Researcher: An aspartate in a loop of the target, a bacterial UPF0033 domain-containing protein, meets both chains of this antibody Fv.

The target is: MADKTLDVCGEVCPMPVLRTKRALEEMKAGKTLEVIVDYPPSKENVRRLALSEGNEVLEVKEEGNLIKILIRKR

The starting Fv is: VH: QVQLVQSGAEVKKPGASVKVSCKAFGYTFTNYFIHWVRQAPGQGLEWVGWILGLSGKTNYAQKFQGRVTMTRDTSISTAYMELSRLRSDDTAVYYCARRESPYSGLDIWGQGTMVTVSS VL: DIQMTQSPSSVSASVGDRVTIACRASESVGGMLNWYQQRPGKAPQLLIYAASTLQSGVPSRFSGSGSGTDFTLTINSLQPEDFATYYCQQQVSYVFTFGGGTKLEIK

The predicted pose of the binder on its target:
Amino acid sequence: MADKTLDVCGEVCPMPVLRTKRALEEMKAGKTLEVIVDYPPSKENVRRLALSEGNEVLEVKEEGNLIKILIRKR
Amino acid sequence: QVQLVQSGAEVKKPGASVKVSCKAFGYTFTNYFIHWVRQAPGQGLEWVGWILGLSGKTNYAQKFQGRVTMTRDTSISTAYMELSRLRSDDTAVYYCARRESPYSGLDIWGQGTMVTVSS
Amino acid sequence: DIQMTQSPSSVSASVGDRVTIACRASESVGGMLNWYQQRPGKAPQLLIYAASTLQSGVPSRFSGSGSGTDFTLTINSLQPEDFATYYCQQQVSYVFTFGGGTKLEIK
Repeated sequence: MADKTLDVCGEVCPMPVLRTKRALEEMKAGKTLEVIVDYPPSKENVRRLALSEGNEVLEVKEEGNLIKILIRKR
Repeated sequence: QVQLVQSGAEVKKPGASVKVSCKAFGYTFTNYFIHWVRQAPGQGLEWVGWILGLSGKTNYAQKFQGRVTMTRDTSISTAYMELSRLRSDDTAVYYCARRESPYSGLDIWGQGTMVTVSS
Repeated sequence: DIQMTQSPSSVSASVGDRVTIACRASESVGGMLNWYQQRPGKAPQLLIYAASTLQSGVPSRFSGSGSGTDFTLTINSLQPEDFATYYCQQQVSYVFTFGGGTKLEIK
């Protein structure tokens, strides 16, 4: 179970990335964030943002229409 | 088996409201969007909007903004569409349909609910 | 909203014929274009998604092609069960729009 969950389903670019960035900035190292998107380009953009800022992408899970990206803050 | 079952036909007068239900079977309701699509007699398909089972977030076609409300009850895996201030040109079959995946379209459709608006 | 224009609005054809139905978007939808078949009195059924991918269970005589604004559904060697109305539908930016439909009638 992630320490924080962020539902950005139905949000257009660039909001999924921006909201993910803000959530990670407010988190302490070692904490986990689950980002939920429903649009494949948002999945790639969120993943890329997380990695580019030195965080770890632990898991990407697809369940129905939901794409769940588990990120550990470094 | 995956299916969507809708409430029965409705006859309404102009100015009234109608609420159509769509019960999901055989899959995890909260993981999917439910779309509403209508079809006037002899006409094409018209998208009304969607609701996400997980959060209840909605998006409506501009034509219906201010007249349509979509809700859901996750405890009974049921989506609802309510259309207010009905007019005769709202007479249509209203379908609910499930979006299959982020990469695909509407794979499972309900049987449709006929809504007739007449004075 | 992105407008979808289908042509022709109707077509008459015989069993065994090849039929092509066109769908044009008012602006690019990339590959986010689906096709549906609707038989009289029935709910629509998904035929093709992502412009060219056949839905499970759809016969191989159906094919889709196109990208951007111009899309085509082709039915090779029509069968009696293919006489129906066909709709294209785009799904860019969380707004769905359907084409006006193409009614395929037996000659």

Modeller: That is D38. Antibody residues carry HC or LC for heavy or light chain, numbered sequentially along each; unprefixed residues are the target's. All structures and binding effects here are computed predictions, not measurements.

Researcher: HC R99 in CDR-H3 forms a salt bridge with D38 and a backbone hydrogen bond to N65. Would HC R99→S strengthen the grip?

Modeller: No, the predicted grip is far weaker. No reliable bound arrangement emerges, perhaps because serine lacks the reach and charge to pair with D38.

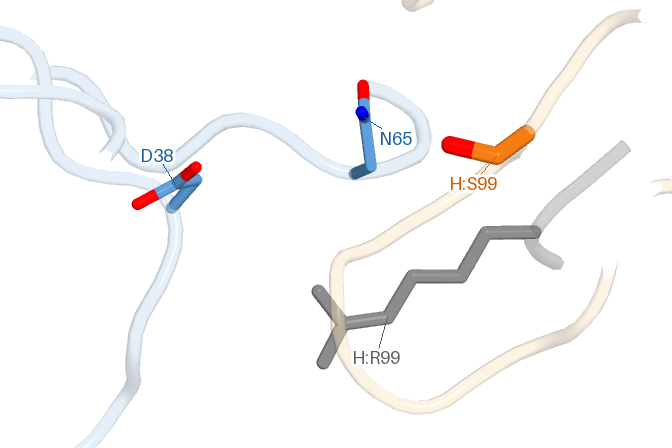
HC R99→S near D38 and N65, with the old side chain gray, the new orange and target residues blue. These views use one predicted model apiece and draw its polar contacts as dashes; some don't hold up in repeat predictions, and the text doesn't count them.

Researcher: HC Y32 in CDR-H1 rests against G64. Would HC Y32→N bind more weakly or strongly than the start?

Modeller: Far more weakly, by prediction. Asparagine hydrogen-bonds to N65, which apparently cannot replace the ring's packing in this design.

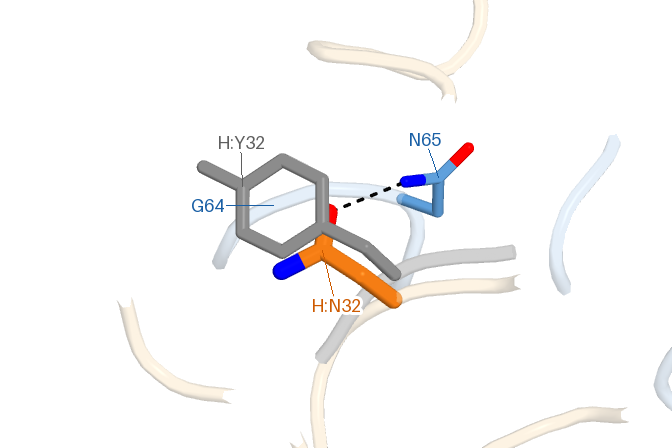
HC Y32→N beside G64 and N65.

Researcher: HC Y103 touches P40, while LC Y94 in CDR-L3 covers G10, E11, V12 and D38, hydrogen-bonding to the last. Does HC Y103→F + LC Y94→A improve affinity?

Modeller: No, predicted affinity drops sharply. Phenylalanine still meets P40, but alanine reaches only G10. That suggests the LC mutation costs more, though neither is isolated.

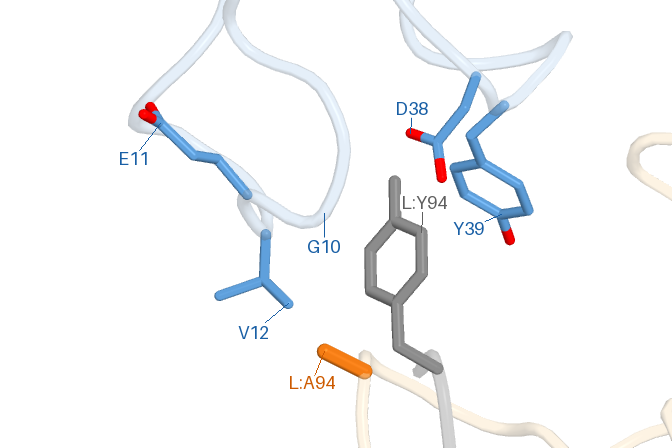
LC Y94→A with G10, E11, V12 and D38.

Researcher: HC E100 in CDR-H3 only grazes N65. Is HC E100→N likely to hurt?

Modeller: No, it is predicted to help, giving the best design so far. Its backbone hydrogen-bonds to N65, and HC Y32 settles against that residue too. Removing a negative charge may suit this acidic site.

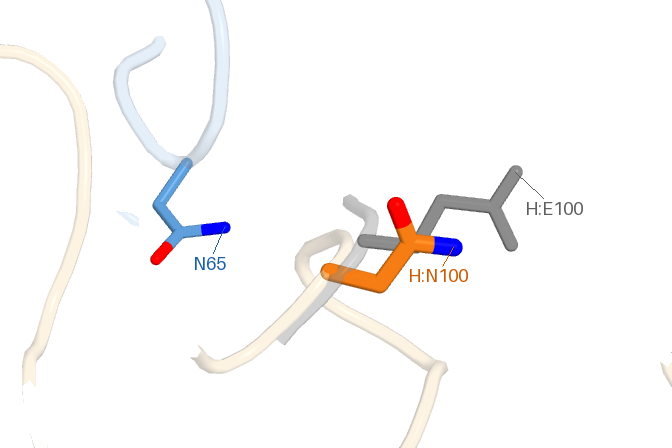
HC E100→N beside N65.

Researcher: HC R99 now also hydrogen-bonds to D38's backbone. In which direction does HC R99→Q push binding?

Modeller: Steeply downward, in the prediction. The backbone bond to N65 survives, but both D38 interactions go, and HC Y32 leaves N65. A neutral amide seems a poor substitute for arginine's charged tip.

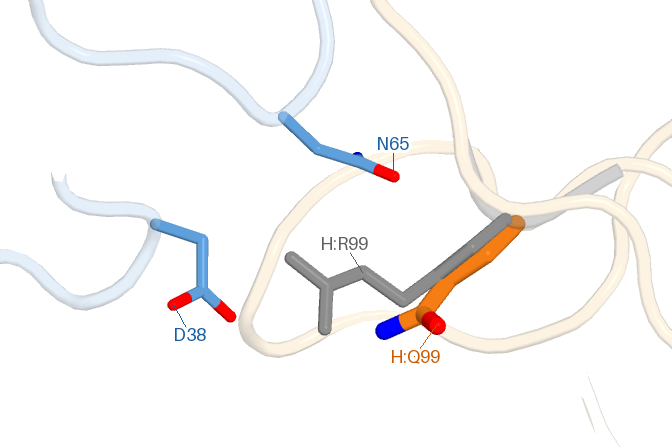
HC R99→Q with D38 and N65.

Researcher: HC F33 in CDR-H1 lies against D38 and N65, its backbone bonding to N65. Would HC F33→H strengthen the grip?

Modeller: Yes, predicted binding strengthens, and the mutation stays. Histidine keeps the N65 contacts and hydrogen-bonds to D38, so a polar ring probably suits that carboxylate better. HC P102 gains N65 and I67, while HC K57 trades its bonds to D7 for contact with G10.

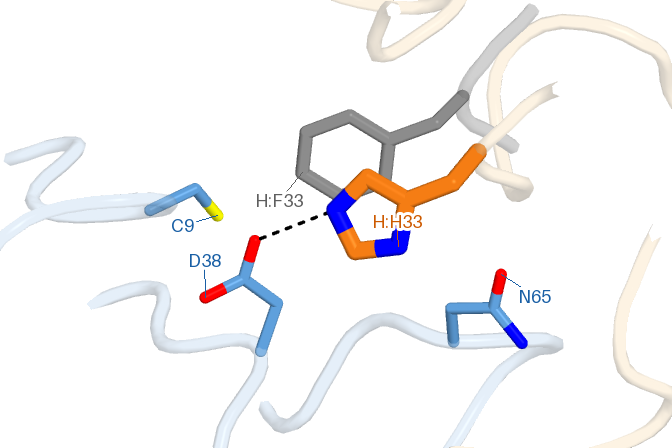
HC F33→H with C9, D38 and N65.

Researcher: In this design, HC Y32 rests on G64. Would HC Y32→N now bind more weakly or strongly?

Modeller: Probably neither; the predictions are roughly equal, so tyrosine stays. Asparagine only brushes G64 and N65. The two retained mutations may make the ring less necessary.

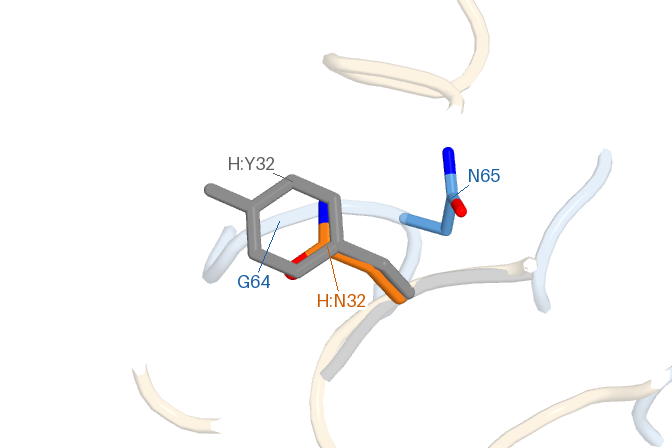
HC Y32→N near G64 and N65.

Researcher: HC S101 skims G64 and N65; LC M32 in CDR-L1 contacts Y39 and P41. Does HC S101→G + LC M32→Y improve affinity?

Modeller: No, computed affinity drops. Glycine still skims its neighbours, tyrosine scarcely reaches P40 and P41, and HC Y103 loses its contacts with E62. A looser loop or the loss of methionine's adaptable packing could be responsible.

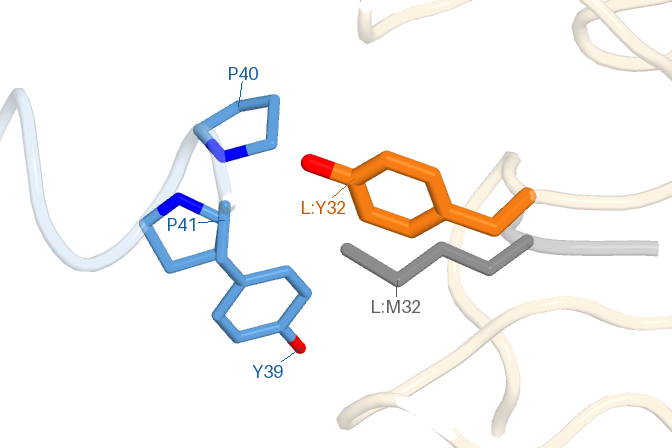
LC M32→Y with Y39, P40 and P41.

Researcher: At that lightly engaged serine, which way does HC S101→Y push binding?

Modeller: Downward, as modelled. Tyrosine leans on G64, but HC P102 loses P40, N65 and I67, suggesting that the bulky ring displaces its neighbour.

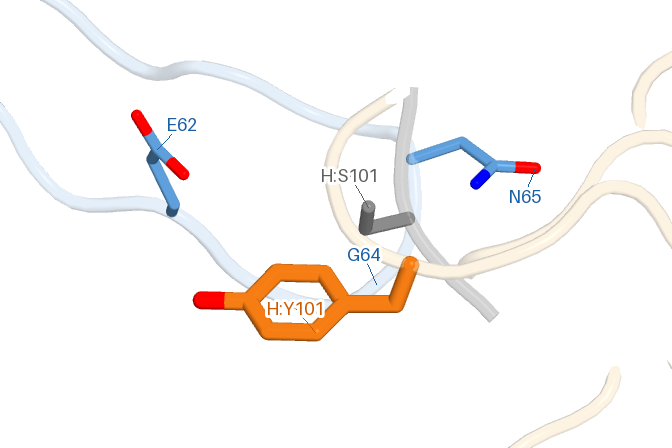
HC S101→Y with E62, G64 and N65.

Researcher: LC S93 in CDR-L3 makes a backbone hydrogen bond to Y39. Would LC S93→I strengthen the grip?

Modeller: No, predicted binding stays roughly where it is, and serine remains. Isoleucine swaps the bond for packing against Y39, while LC M32 loses Y39 and P41. The changes plausibly cancel.

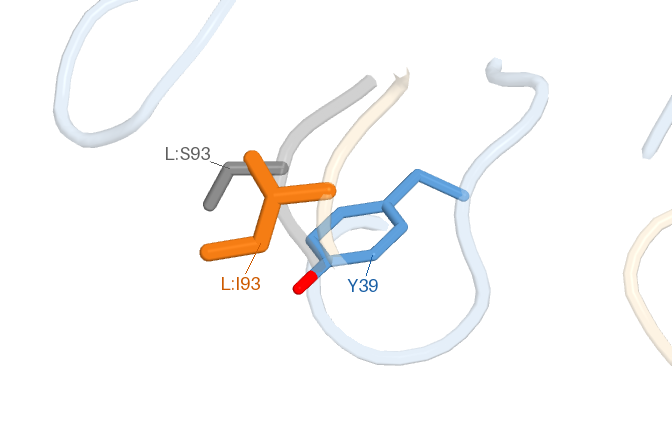
LC S93→I beside Y39.

Researcher: HC S101 still skims G64 and N65, and HC D107, also in CDR-H3, has no lasting target contact. Would HC S101→T + HC D107→A bind more weakly or strongly?

Modeller: More strongly, the prediction says, and both join the best design so far. The contacts don't explain it: threonine touches just as lightly, alanine stays unengaged, and HC Y103 loses E62. Neither mutation can take sole credit.

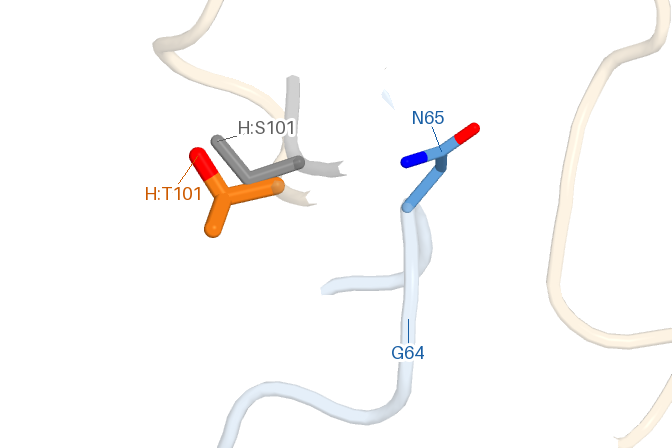
HC S101→T near G64 and N65.

Researcher: HC N31 touches E63 and pairs backbones with N65; HC Y32 lies over G64 and N65. Does HC N31→R + HC Y32→R improve affinity?

Modeller: No, predicted affinity falls steeply, with no dependable placement on the target. Two long, adjacent cations may not fit this turn, despite the nearby acids.

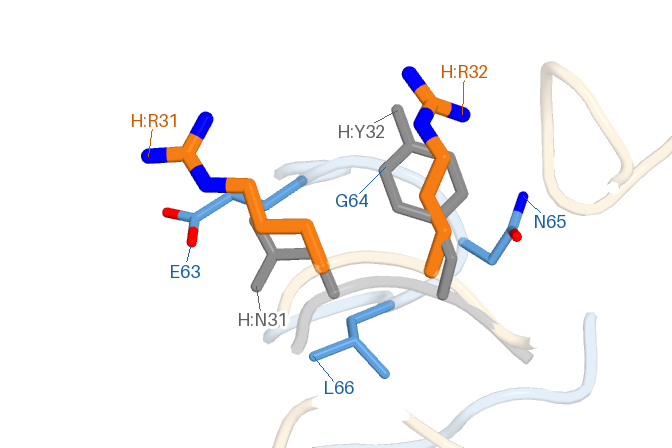
HC N31→R + HC Y32→R with E63, G64, N65 and L66.

Researcher: LC S93 still has its backbone bond to Y39. Is LC S93→M likely to hurt?

Modeller: No, the modelled interaction stays about the same, so serine is kept. Methionine preserves the bond and adds packing against V12 and Y39, which apparently contributes little.

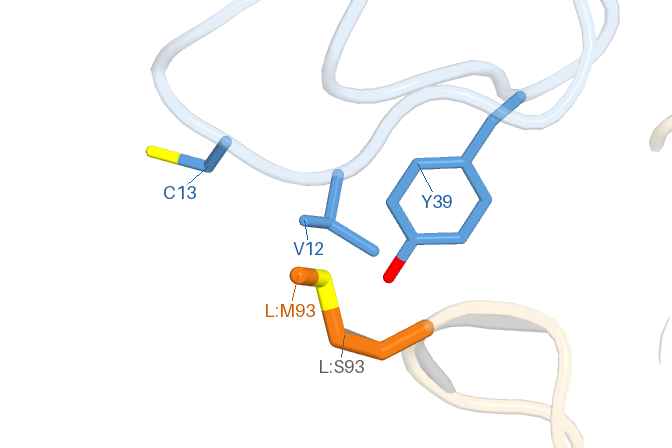
LC S93→M with V12, C13 and Y39.

Researcher: HC Y103 touches P40 and hydrogen-bonds to K43. LC Y94 spans G10 to V12, D38 and Y39, bonding to D38 and G10's backbone. Which way does HC Y103→D + LC Y94→S push binding?

Modeller: Far downward, by prediction. Aspartate hardly reaches P40, and serine retains only the D38 bond. That bond seemingly cannot compensate for losing both rings.

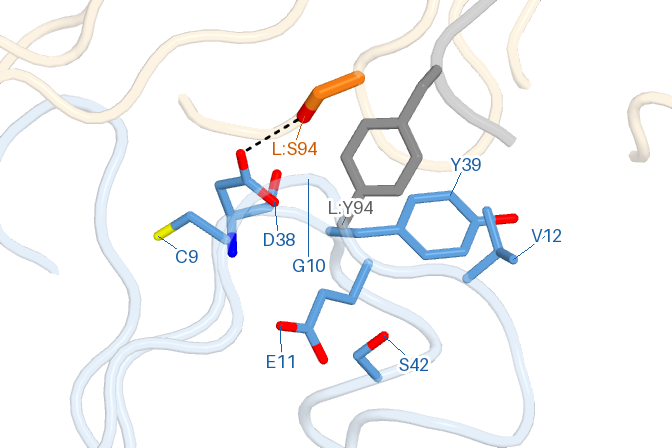
LC Y94→S with G10, E11, V12, D38 and Y39.

Researcher: HC H33 hydrogen-bonds to D38 and N65; HC P102 nestles against P40, N65 and I67. Would HC H33→F + HC P102→V strengthen the grip?

Modeller: No, the predicted grip weakens. Valine keeps proline's contacts and adds L66, but phenylalanine loses histidine's side-chain bonds. That loss fits the earlier HC F33→H trial, though proline's rigidity may matter too.

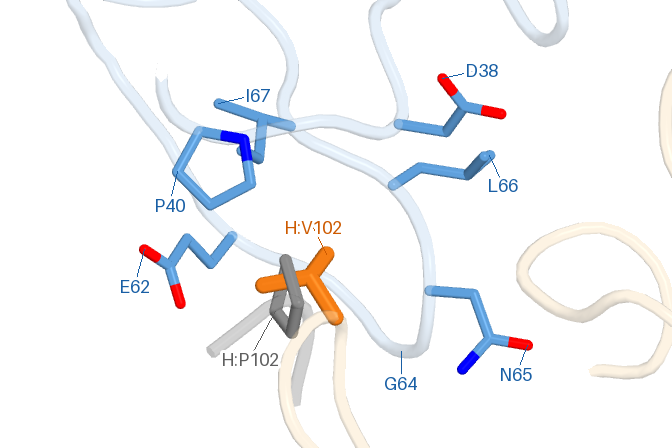
HC P102→V with P40, N65, L66 and I67.

Researcher: Would HC Y103→D alone, replacing the tyrosine that meets P40 and K43, bind more weakly or strongly?

Modeller: More weakly, as computed. Both contacts go, and aspartate sits near E62, probably repelling it. The larger drop when LC Y94→S accompanies it suggests that the LC ring matters in its own right.

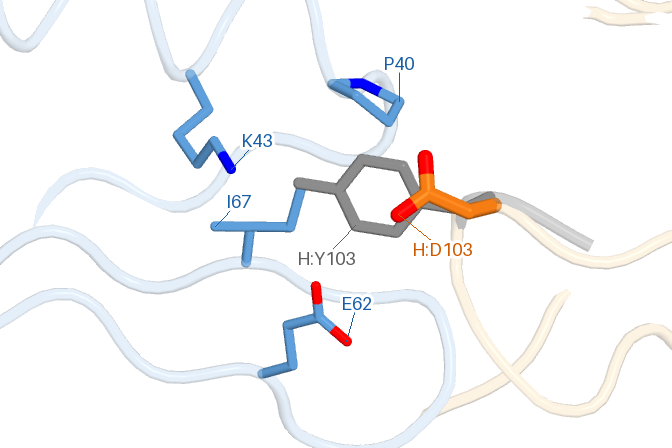
HC Y103→D with P40, K43 and E62.

Researcher: LC V92 in CDR-L3 just brushes Y39. Does LC V92→F improve affinity?

Modeller: No, predicted affinity is about steady, and valine stays. Phenylalanine's backbone bonds to Y39, but LC S93 loses its equivalent bond and LC M32 leaves P41, likely an even trade.

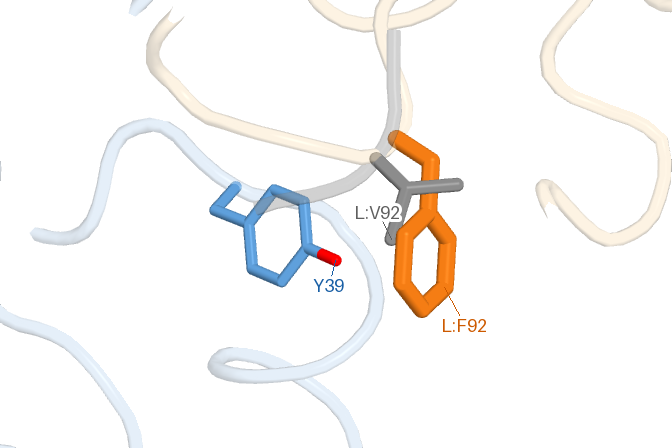
LC V92→F beside Y39.

Researcher: HC Y32 covers G64 and N65, and LC Y94 bridges the G10 and D38 loops. Is HC Y32→S + LC Y94→M likely to hurt?

Modeller: Yes, it is predicted to hurt badly. Serine only grazes N65; methionine touches D38 and Y39 but loses both hydrogen bonds and the G10 loop. Breaking that bridge probably contributes, though this trial cannot separate the mutations.

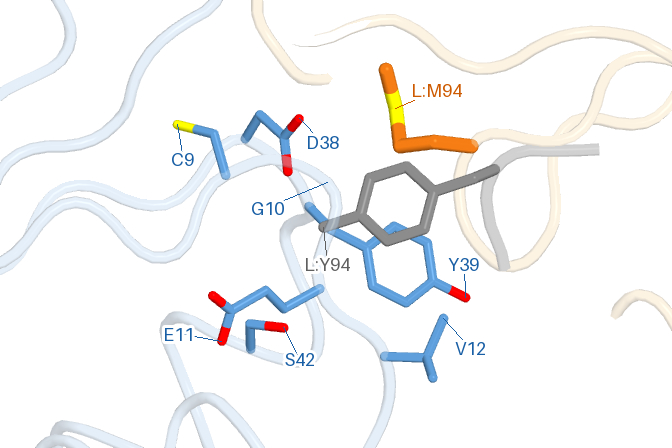
LC Y94→M with G10, E11, V12, D38 and Y39.

Researcher: Which design ranks best overall?

Modeller: The one carrying HC F33→H + HC E100→N + HC S101→T + HC D107→A. It is predicted to bind far better than the start, with a confidently modelled interface.

Its sequence is: VH: QVQLVQSGAEVKKPGASVKVSCKAFGYTFTNYHIHWVRQAPGQGLEWVGWILGLSGKTNYAQKFQGRVTMTRDTSISTAYMELSRLRSDDTAVYYCARRNTPYSGLAIWGQGTMVTVSS VL: DIQMTQSPSSVSASVGDRVTIACRASESVGGMLNWYQQRPGKAPQLLIYAASTLQSGVPSRFSGSGSGTDFTLTINSLQPEDFATYYCQQQVSYVFTFGGGTKLEIK

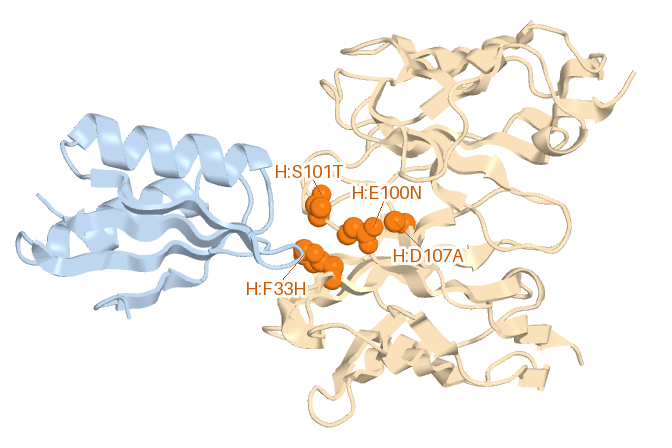
The final complex, target pale blue and binder pale orange, with side chains that differ from the start as orange spheres.

Researcher: What does this target want from a binder?

Modeller: The predictions favor polar partners for D38 and N65, surrounded by close packing. That means histidine at HC 33, asparagine over glutamate at HC 100, and tyrosine at LC 94 spanning two target loops. They favor arginine at HC 99 too, although its early salt bridge is absent from the final model.

Around P40, they support proline at HC 102, tyrosine at HC 103 and methionine at LC 32, with the proline and methionine judged only through paired mutations. Threonine at HC 101 and alanine at HC 107 are favored together. LC 92 and LC 93 tolerate larger hydrophobic residues without predicted gain, while the need for a ring at HC 32 depends on the surrounding design.

The predictions argue against paired arginines at HC 31 and HC 32, a bulky ring at HC 101, and an acid at HC 103 facing E62.